Client: The target is a DUF3887 domain-containing protein from Flavobacteriales: MKTSIKILALMLMMITSCDMNTRLTTTELTEQVQEHILEKWEELYSEEELDEVELKSFILVHKSDNEYSGVLETIEYGEEYSYTVSVIYDGEYFSWEILY

The starting antibody Fv, numbered sequentially along each chain, is: VH: QVQLVQSGAEVKKPGASVKVSCKASGYTFDNYVISWVRQAPGQGIEWMGWIASFLDETNYAQKVQGRVTMTTDRSTSTAYMDLRSLRSDDTAVYYCARGPRLPLFGEPRGYTMDVWGQGTTVTVSS VL: DVVMTQSPLSLPVTLGQPASISCRSSQSLLFNNSINYLNWFQQRPGQSPRRLIYKASNRDSGVPDRFSGSGSGTDFTLKISRVEAEDVGFYYCMQGLQAPPTFGGGTKVEIK

The two are predicted to dock like this:
């Protein structure tokens, strides 16, 4: 199976709050999660494929406690797409997953 | 130039089967879904199903579930729709149509049909 | 299934005058507060359908700019700013958000 659509539903986590015990704001978390999404894409896709992808926006909304809901918007081969992203962030670690 | 070319008209008796072909050209076949719709004489448009050959996935309308099989031959960039146990109310023009393009980061979302075949008239009469 | 209701069913128009077709869905077509999955198709007499508008307001390549789509959620409109003779035929909206995709009943545009 070539397409990595289902591979991208899988994600990971990371540790970004090493900066002194301060919980990231939603804006700061958004930037960190976006950076990790882009890094993961570079691992999964060729430069040729990514040249056809533009990240339009990524926005998180804090839902409750450690749960955040995000919208990721792209242009892929000239067409707009929107994805729902689930983010869990406990103050030290976060994980993200693109939902179906 | 993106193009979908369908097989010719068919006349069938009730209880028979029909297999319509749809040959695609001018684009990467594996990157797009192929949908099948039909339009009975003087009627609107009815969706029958779609196939995403790269994902090996099909989705059929409930009304034709159990009577339809959609397949592709990726080596010839051709989609097929096989409708069995034909009835007089299956008389229609059958269209294949391209779309949507498979998204890179998730499951296919958003039905659309940006390029259409010329249509295949299937007449079912006793 | 999402029900698509078009009005009017028949639309006689005078050449050079504007025309407007309404499409209403039984459920919102707005995904992620971002994309409305609403399509407009034109079917000229004796021809295959042709996509005019996708995602409610995006004109397909080669579609004249006298065609425009608008609306969000459940209410959508296709407008022809100045009707030409070649615009005669049937127009269909289709929702593409939820399976199965469903079409409106069509609007016949004809010159009076």

Consultant: All structures and outcomes here are computed predictions, not laboratory measurements.

Client: What do heavy-chain G106→Y and R109→N do? G106 grazes target I5 and Y83, and R109 hydrogen-bonds to the backbone of target Y100.

Consultant: They bring a large predicted loss, with no reliable binding pose. Tyrosine may crowd the CDR-H3 loop, or asparagine may lack arginine's reach.

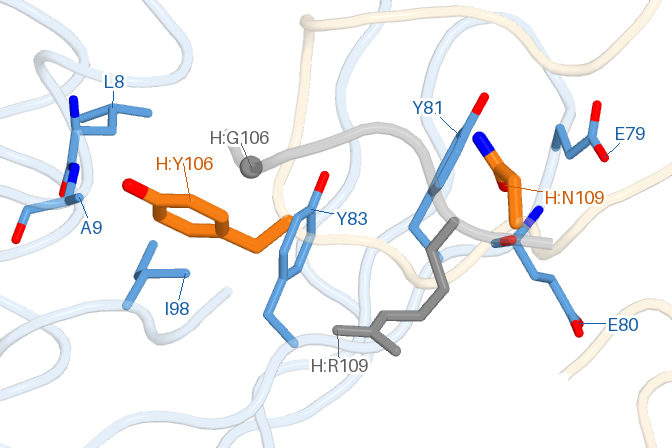
Heavy-chain G106→Y and R109→N are overlaid on the earlier pose near target Y81, Y83 and I98, with old side chains gray, new ones orange and target residues blue. Only one of the repeated predictions is pictured each time, with dashes for its possible hydrogen bonds; some don't hold up in repeat predictions, and the text doesn't count them.

Client: How about heavy-chain F105→L and G106→R? Next to that glycine, F105 nestles among target W41, Y45, V53, E76 and Y83.

Consultant: The modelled interface deteriorates sharply, and the antibody's placement becomes uncertain. Leucine may underfill this largely aromatic pocket, or position 106 may not tolerate bulk.

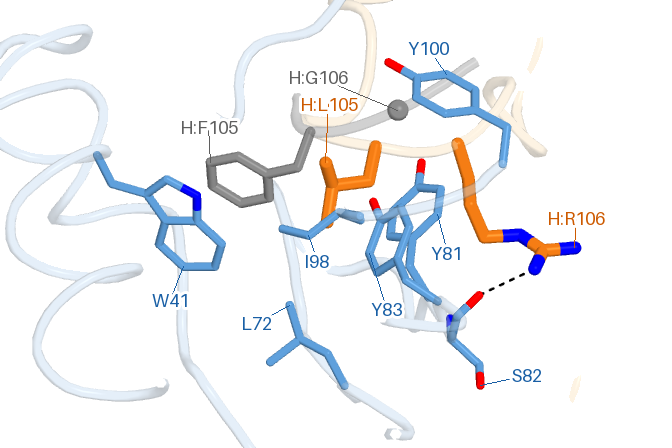
Heavy-chain F105→L and G106→R appear with target W41, Y81 and Y83.

Client: And heavy-chain F54→M with E107→G? F54, in CDR-H2, rests against target K2 and T3, and E107 against target Y100.

Consultant: This is predicted to be beneficial, and the variant becomes the current lead. M54 only brushes target T3, and G107 target I7 and Y100, so the contacts don't explain the gain. Glycine might let CDR-H3 settle more comfortably, but either mutation could be responsible.

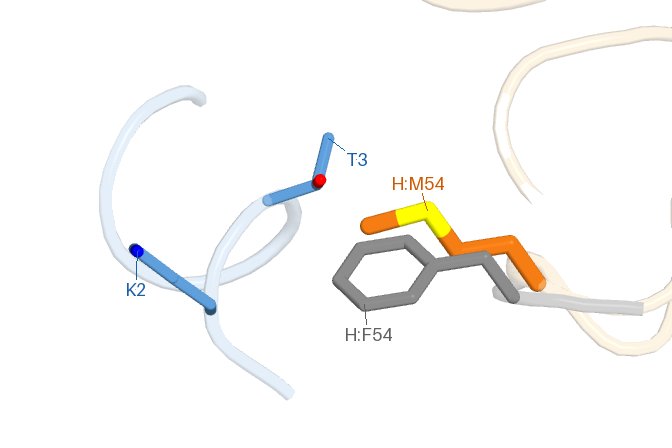
Heavy-chain F54→M is shown beside target K2 and T3.

Client: What about heavy-chain Y32→F in CDR-H1 and T58→A in CDR-H2? Neither original residue touches the target consistently.

Consultant: Predicted binding is essentially unchanged, so the current lead stays. The replacements make no lasting contact either, suggesting that both hydroxyl groups are dispensable here.

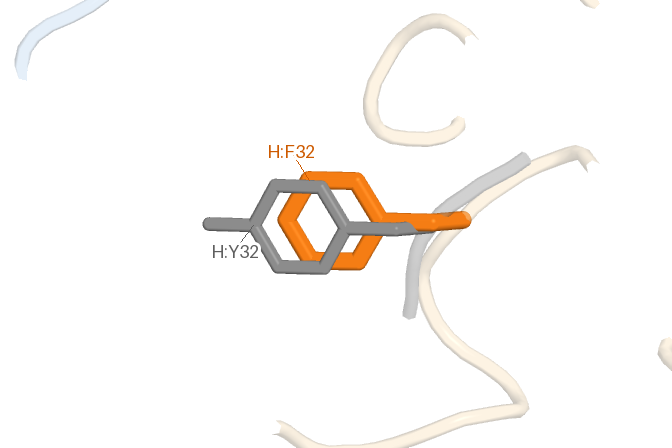
Heavy-chain Y32→F is shown with no target residue near enough to draw.

Client: What follows from heavy-chain P103→I and R109→L? P103 lies against target Y81 and Y83, while R109 now hydrogen-bonds to the backbone of target L99.

Consultant: The pair is expected to hurt badly, and no dependable pose emerges. Proline may hold the loop in shape, and leucine's side chain cannot donate hydrogen bonds as arginine's does.

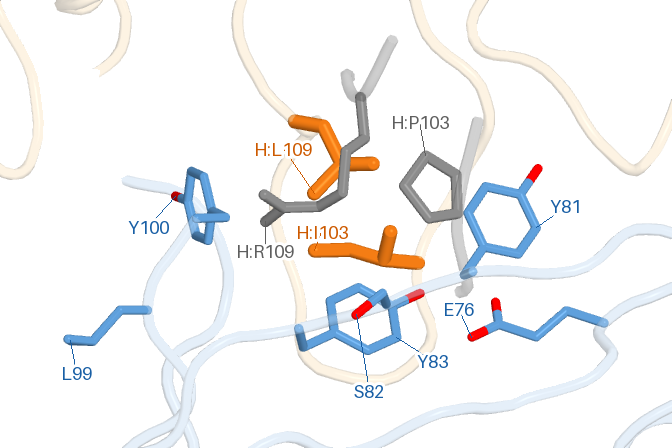
Heavy-chain P103→I and R109→L appear with target Y81, Y83 and L99.

Client: How do heavy-chain L104→I and light-chain I35→V fare? L104 touches target E76 and Y77, and its backbone hydrogen-bonds to Y45 and E76. I35, in CDR-L1, lies along target E80, Y81 and S82.

Consultant: Predicted binding is greatly reduced, with no trustworthy pose to inspect. Both mutations preserve hydrophobicity, so exact shape probably matters at one or both sites.

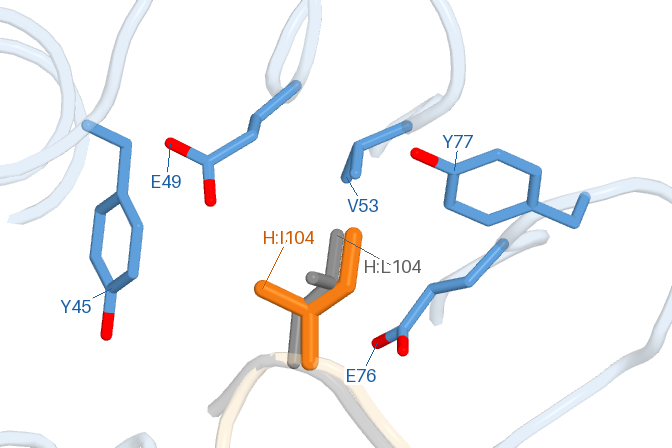
Heavy-chain L104→I is shown among target Y45, E76 and Y77.

Client: And heavy-chain L104→Y with light-chain I35→E, starting from those same contacts?

Consultant: They are predicted to be strongly deleterious, leaving the binding mode unresolved. Tyrosine may fit leucine's site poorly, and glutamate may be repelled by target E80.

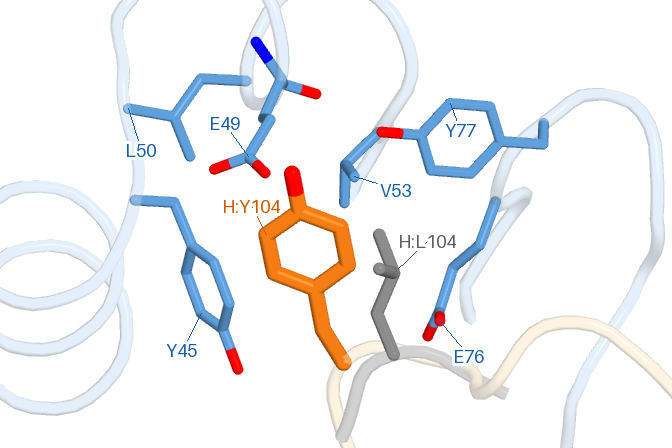
Heavy-chain L104→Y appears with target Y45, L50, E76 and Y77.

Client: What if heavy-chain L104→K accompanies light-chain F31→L? L104 sits as before, and F31, in CDR-L1, leans on target S82.

Consultant: The predicted loss is large. K104 keeps the backbone hydrogen bonds, touches target Y45 and forms a salt bridge with E49, but gives up the packing against E76 and Y77. L31 only skims target S82, while heavy-chain R109 gains contact with target Y83. The new interactions apparently cannot replace the lost close fit.

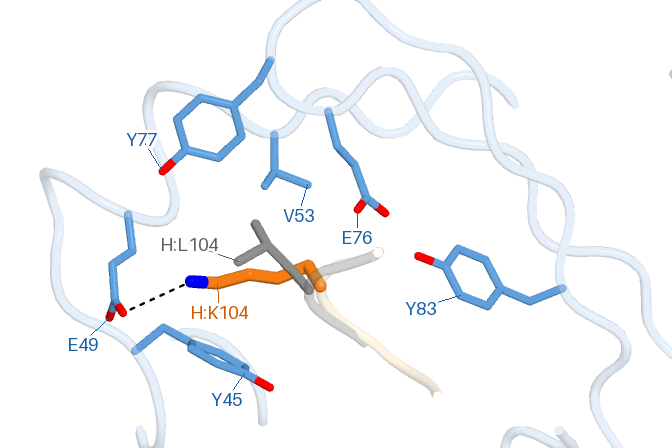
Heavy-chain L104→K is drawn with target Y45, E49, E76 and Y77.

Client: How about heavy-chain L104→F and G107→S? These replace the leucine against target E76 and Y77 and the glycine grazing I7 and Y100.

Consultant: The modelled interface deteriorates markedly. The pose shifts, with F104 meeting target W41, Y45 and E76, and S107 brushing Y81. Heavy-chain R101 gains a salt bridge to target E49 but loses its backbone bond to Y81, while heavy-chain P103 leaves target Y83 and heavy-chain F105 leaves target Y45. Either mutation may push the loop out of position.

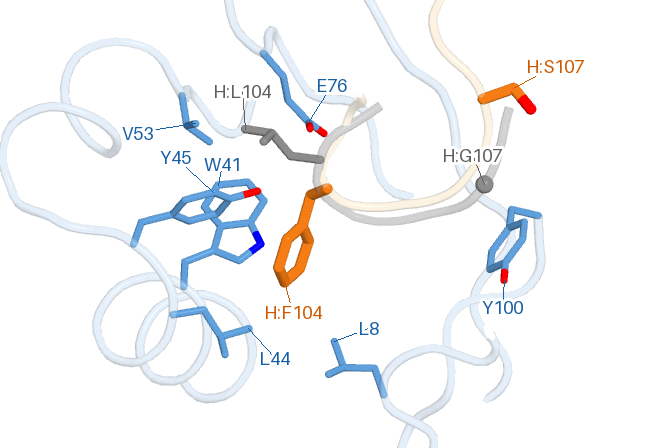
Heavy-chain L104→F and G107→S appear with target W41, Y45, E76 and Y100.

Client: What about heavy-chain L55→T and light-chain F31→H? L55 has no persistent contact in the current lead, and F31 rests on target S82.

Consultant: They are expected to hurt substantially, and the antibody cannot be placed reliably. Histidine's smaller, polar ring may cover that strand poorly, though threonine could also disturb CDR-H2.

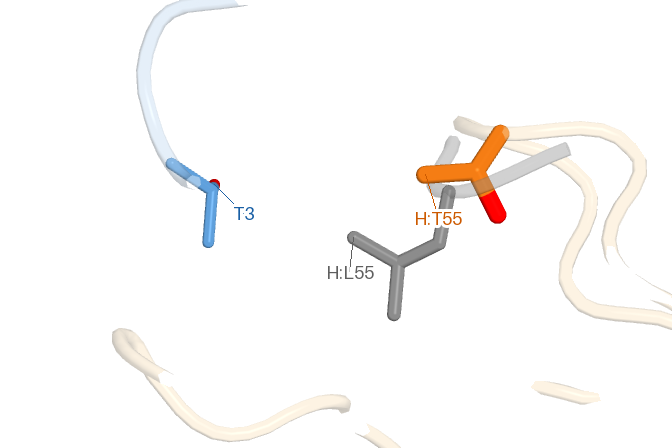
Heavy-chain L55→T is overlaid on the earlier pose beside target T3.

Client: And heavy-chain V33→L in CDR-H1 with light-chain P101→L in CDR-L3? Neither original residue has a stable target contact.

Consultant: Predicted binding is improved, and both mutations join the current lead. Neither leucine steadily engages the target, but heavy-chain R109 now lies against target Y83. The effect may be indirect, through the way the loops support each other.

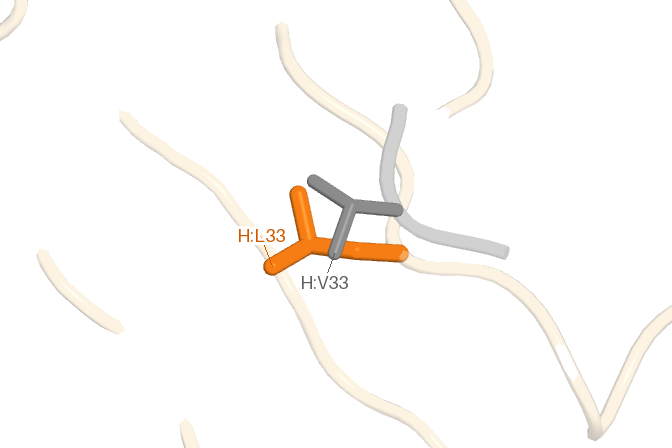
Heavy-chain V33→L is shown without target residues, as none is nearby.

Client: What do heavy-chain N31→D and light-chain F31→Y do? N31, in CDR-H1, makes no regular contact, while F31 touches target S82.

Consultant: They give a predicted gain, making this variant the current lead. Y31 keeps the S82 contact and adds a hydrogen bond to target T84, whereas D31 finds no steady partner. Heavy-chain R109 now bonds to the target backbone at S82 and Y100 instead of L99. Adding a hydroxyl while keeping the ring plausibly helps, though its effect isn't isolated.

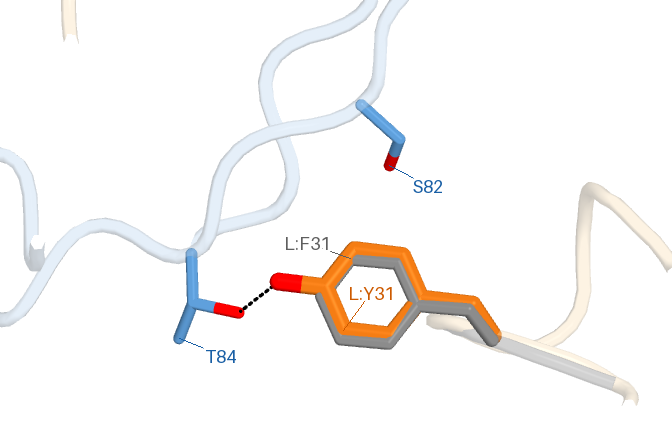
Light-chain F31→Y appears beside target S82 and T84.

Client: How about heavy-chain M54→H and light-chain N32→S? M54 now rests on target T3. N32 touches target V71 and hydrogen-bonds to S82, T84 and the Y83 backbone.

Consultant: This variant is predicted to be highly deleterious. H54 has no steady contact, and S32 engages only target T84. The pose moves, bringing CDR-H1 against target Y77 and E79 but costing heavy-chain L104 its packing against target E76. Serine may be too short to sustain asparagine's network.

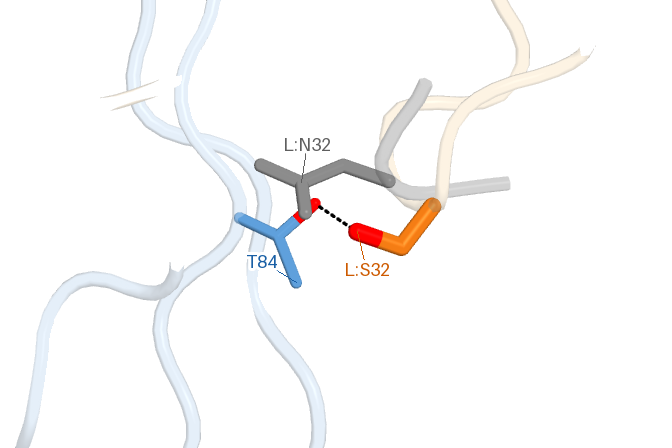
Light-chain N32→S is shown by target T84, with the earlier antibody overlaid on the new pose.

Client: And heavy-chain P108→M with R109→E? P108 touches target Y100, while R109 lies against target Y81 and Y83 and bonds to the S82 and Y100 backbones.

Consultant: Predicted binding is sharply reduced. M108 still touches target Y100, but E109 merely grazes S82. Glutamate cannot donate hydrogen bonds to backbone carbonyls, which probably contributes, although losing proline could matter too.

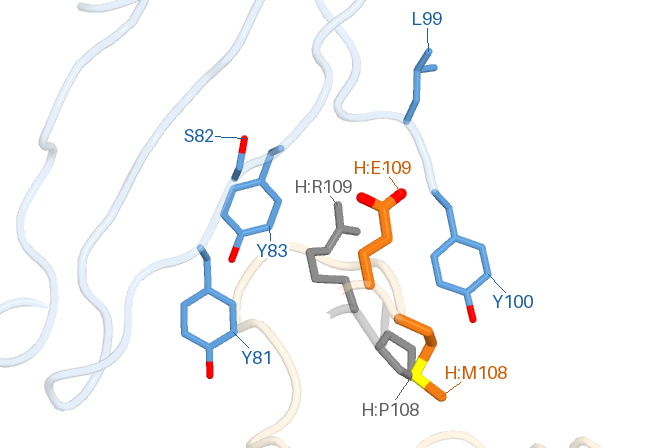
Heavy-chain P108→M and R109→E appear with target Y81, S82, Y83 and Y100.

Client: What about heavy-chain R101→L and light-chain Y31→L? R101 leans on target Y77, and its backbone bonds to Y81. Y31 contacts target S82 and T84.

Consultant: A large predicted loss follows, without a credible pose. Light-chain position 31 loses both ring and hydroxyl, and removing arginine's charge may be unfavorable near this acidic surface.

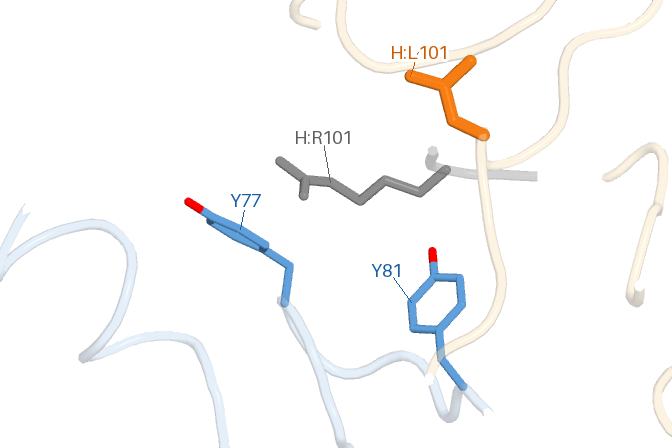
Heavy-chain R101→L is overlaid on the earlier pose near target Y77 and Y81.

Client: Which design comes out best overall?

Consultant: The current lead, whose predicted binding is greatly improved over the start. It carries heavy-chain N31→D, V33→L, F54→M and E107→G, plus light-chain F31→Y and P101→L: VH: QVQLVQSGAEVKKPGASVKVSCKASGYTFDDYLISWVRQAPGQGIEWMGWIASMLDETNYAQKVQGRVTMTTDRSTSTAYMDLRSLRSDDTAVYYCARGPRLPLFGGPRGYTMDVWGQGTTVTVSS VL: DVVMTQSPLSLPVTLGQPASISCRSSQSLLYNNSINYLNWFQQRPGQSPRRLIYKASNRDSGVPDRFSGSGSGTDFTLKISRVEAEDVGFYYCMQGLQAPLTFGGGTKVEIK

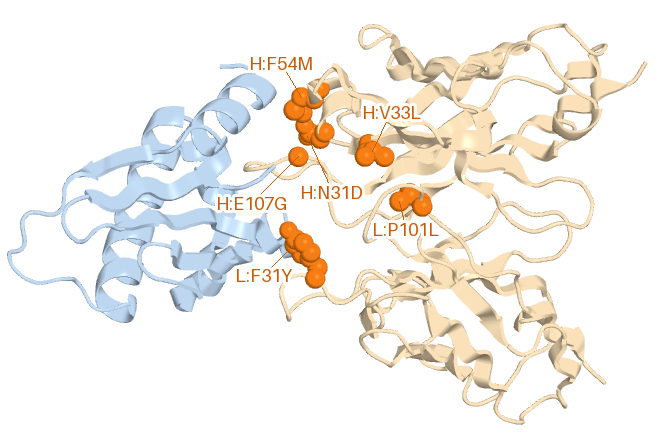
The whole complex shows the target in pale blue and the antibody in pale orange, with mutated side chains as orange spheres.

Client: So what does this target want from a binder?

Consultant: The predictions favor a closely fitted heavy-chain CDR-H3: proline at 103 against target Y81 and Y83, leucine at 104 against target E76 and Y77, and phenylalanine at 105 among target W41, Y45 and Y83. Arginines at heavy-chain 101 and 109 lie against target tyrosines, the latter also bonding to the target backbone, and glycines suit 106 and 107. On the light chain, they favor Y31 and N32 for hydrogen bonds along the target's S82–T84 strand, with hydrophobic I35 alongside.

Because the mutations come in pairs, each preference is an inference. Still, the predictions argue against replacing heavy-chain L104 or R109, adding bulk at heavy-chain 106, or shrinking light-chain 31 or 32. Positions at or beyond the edge of the interface appear to offer more room for change.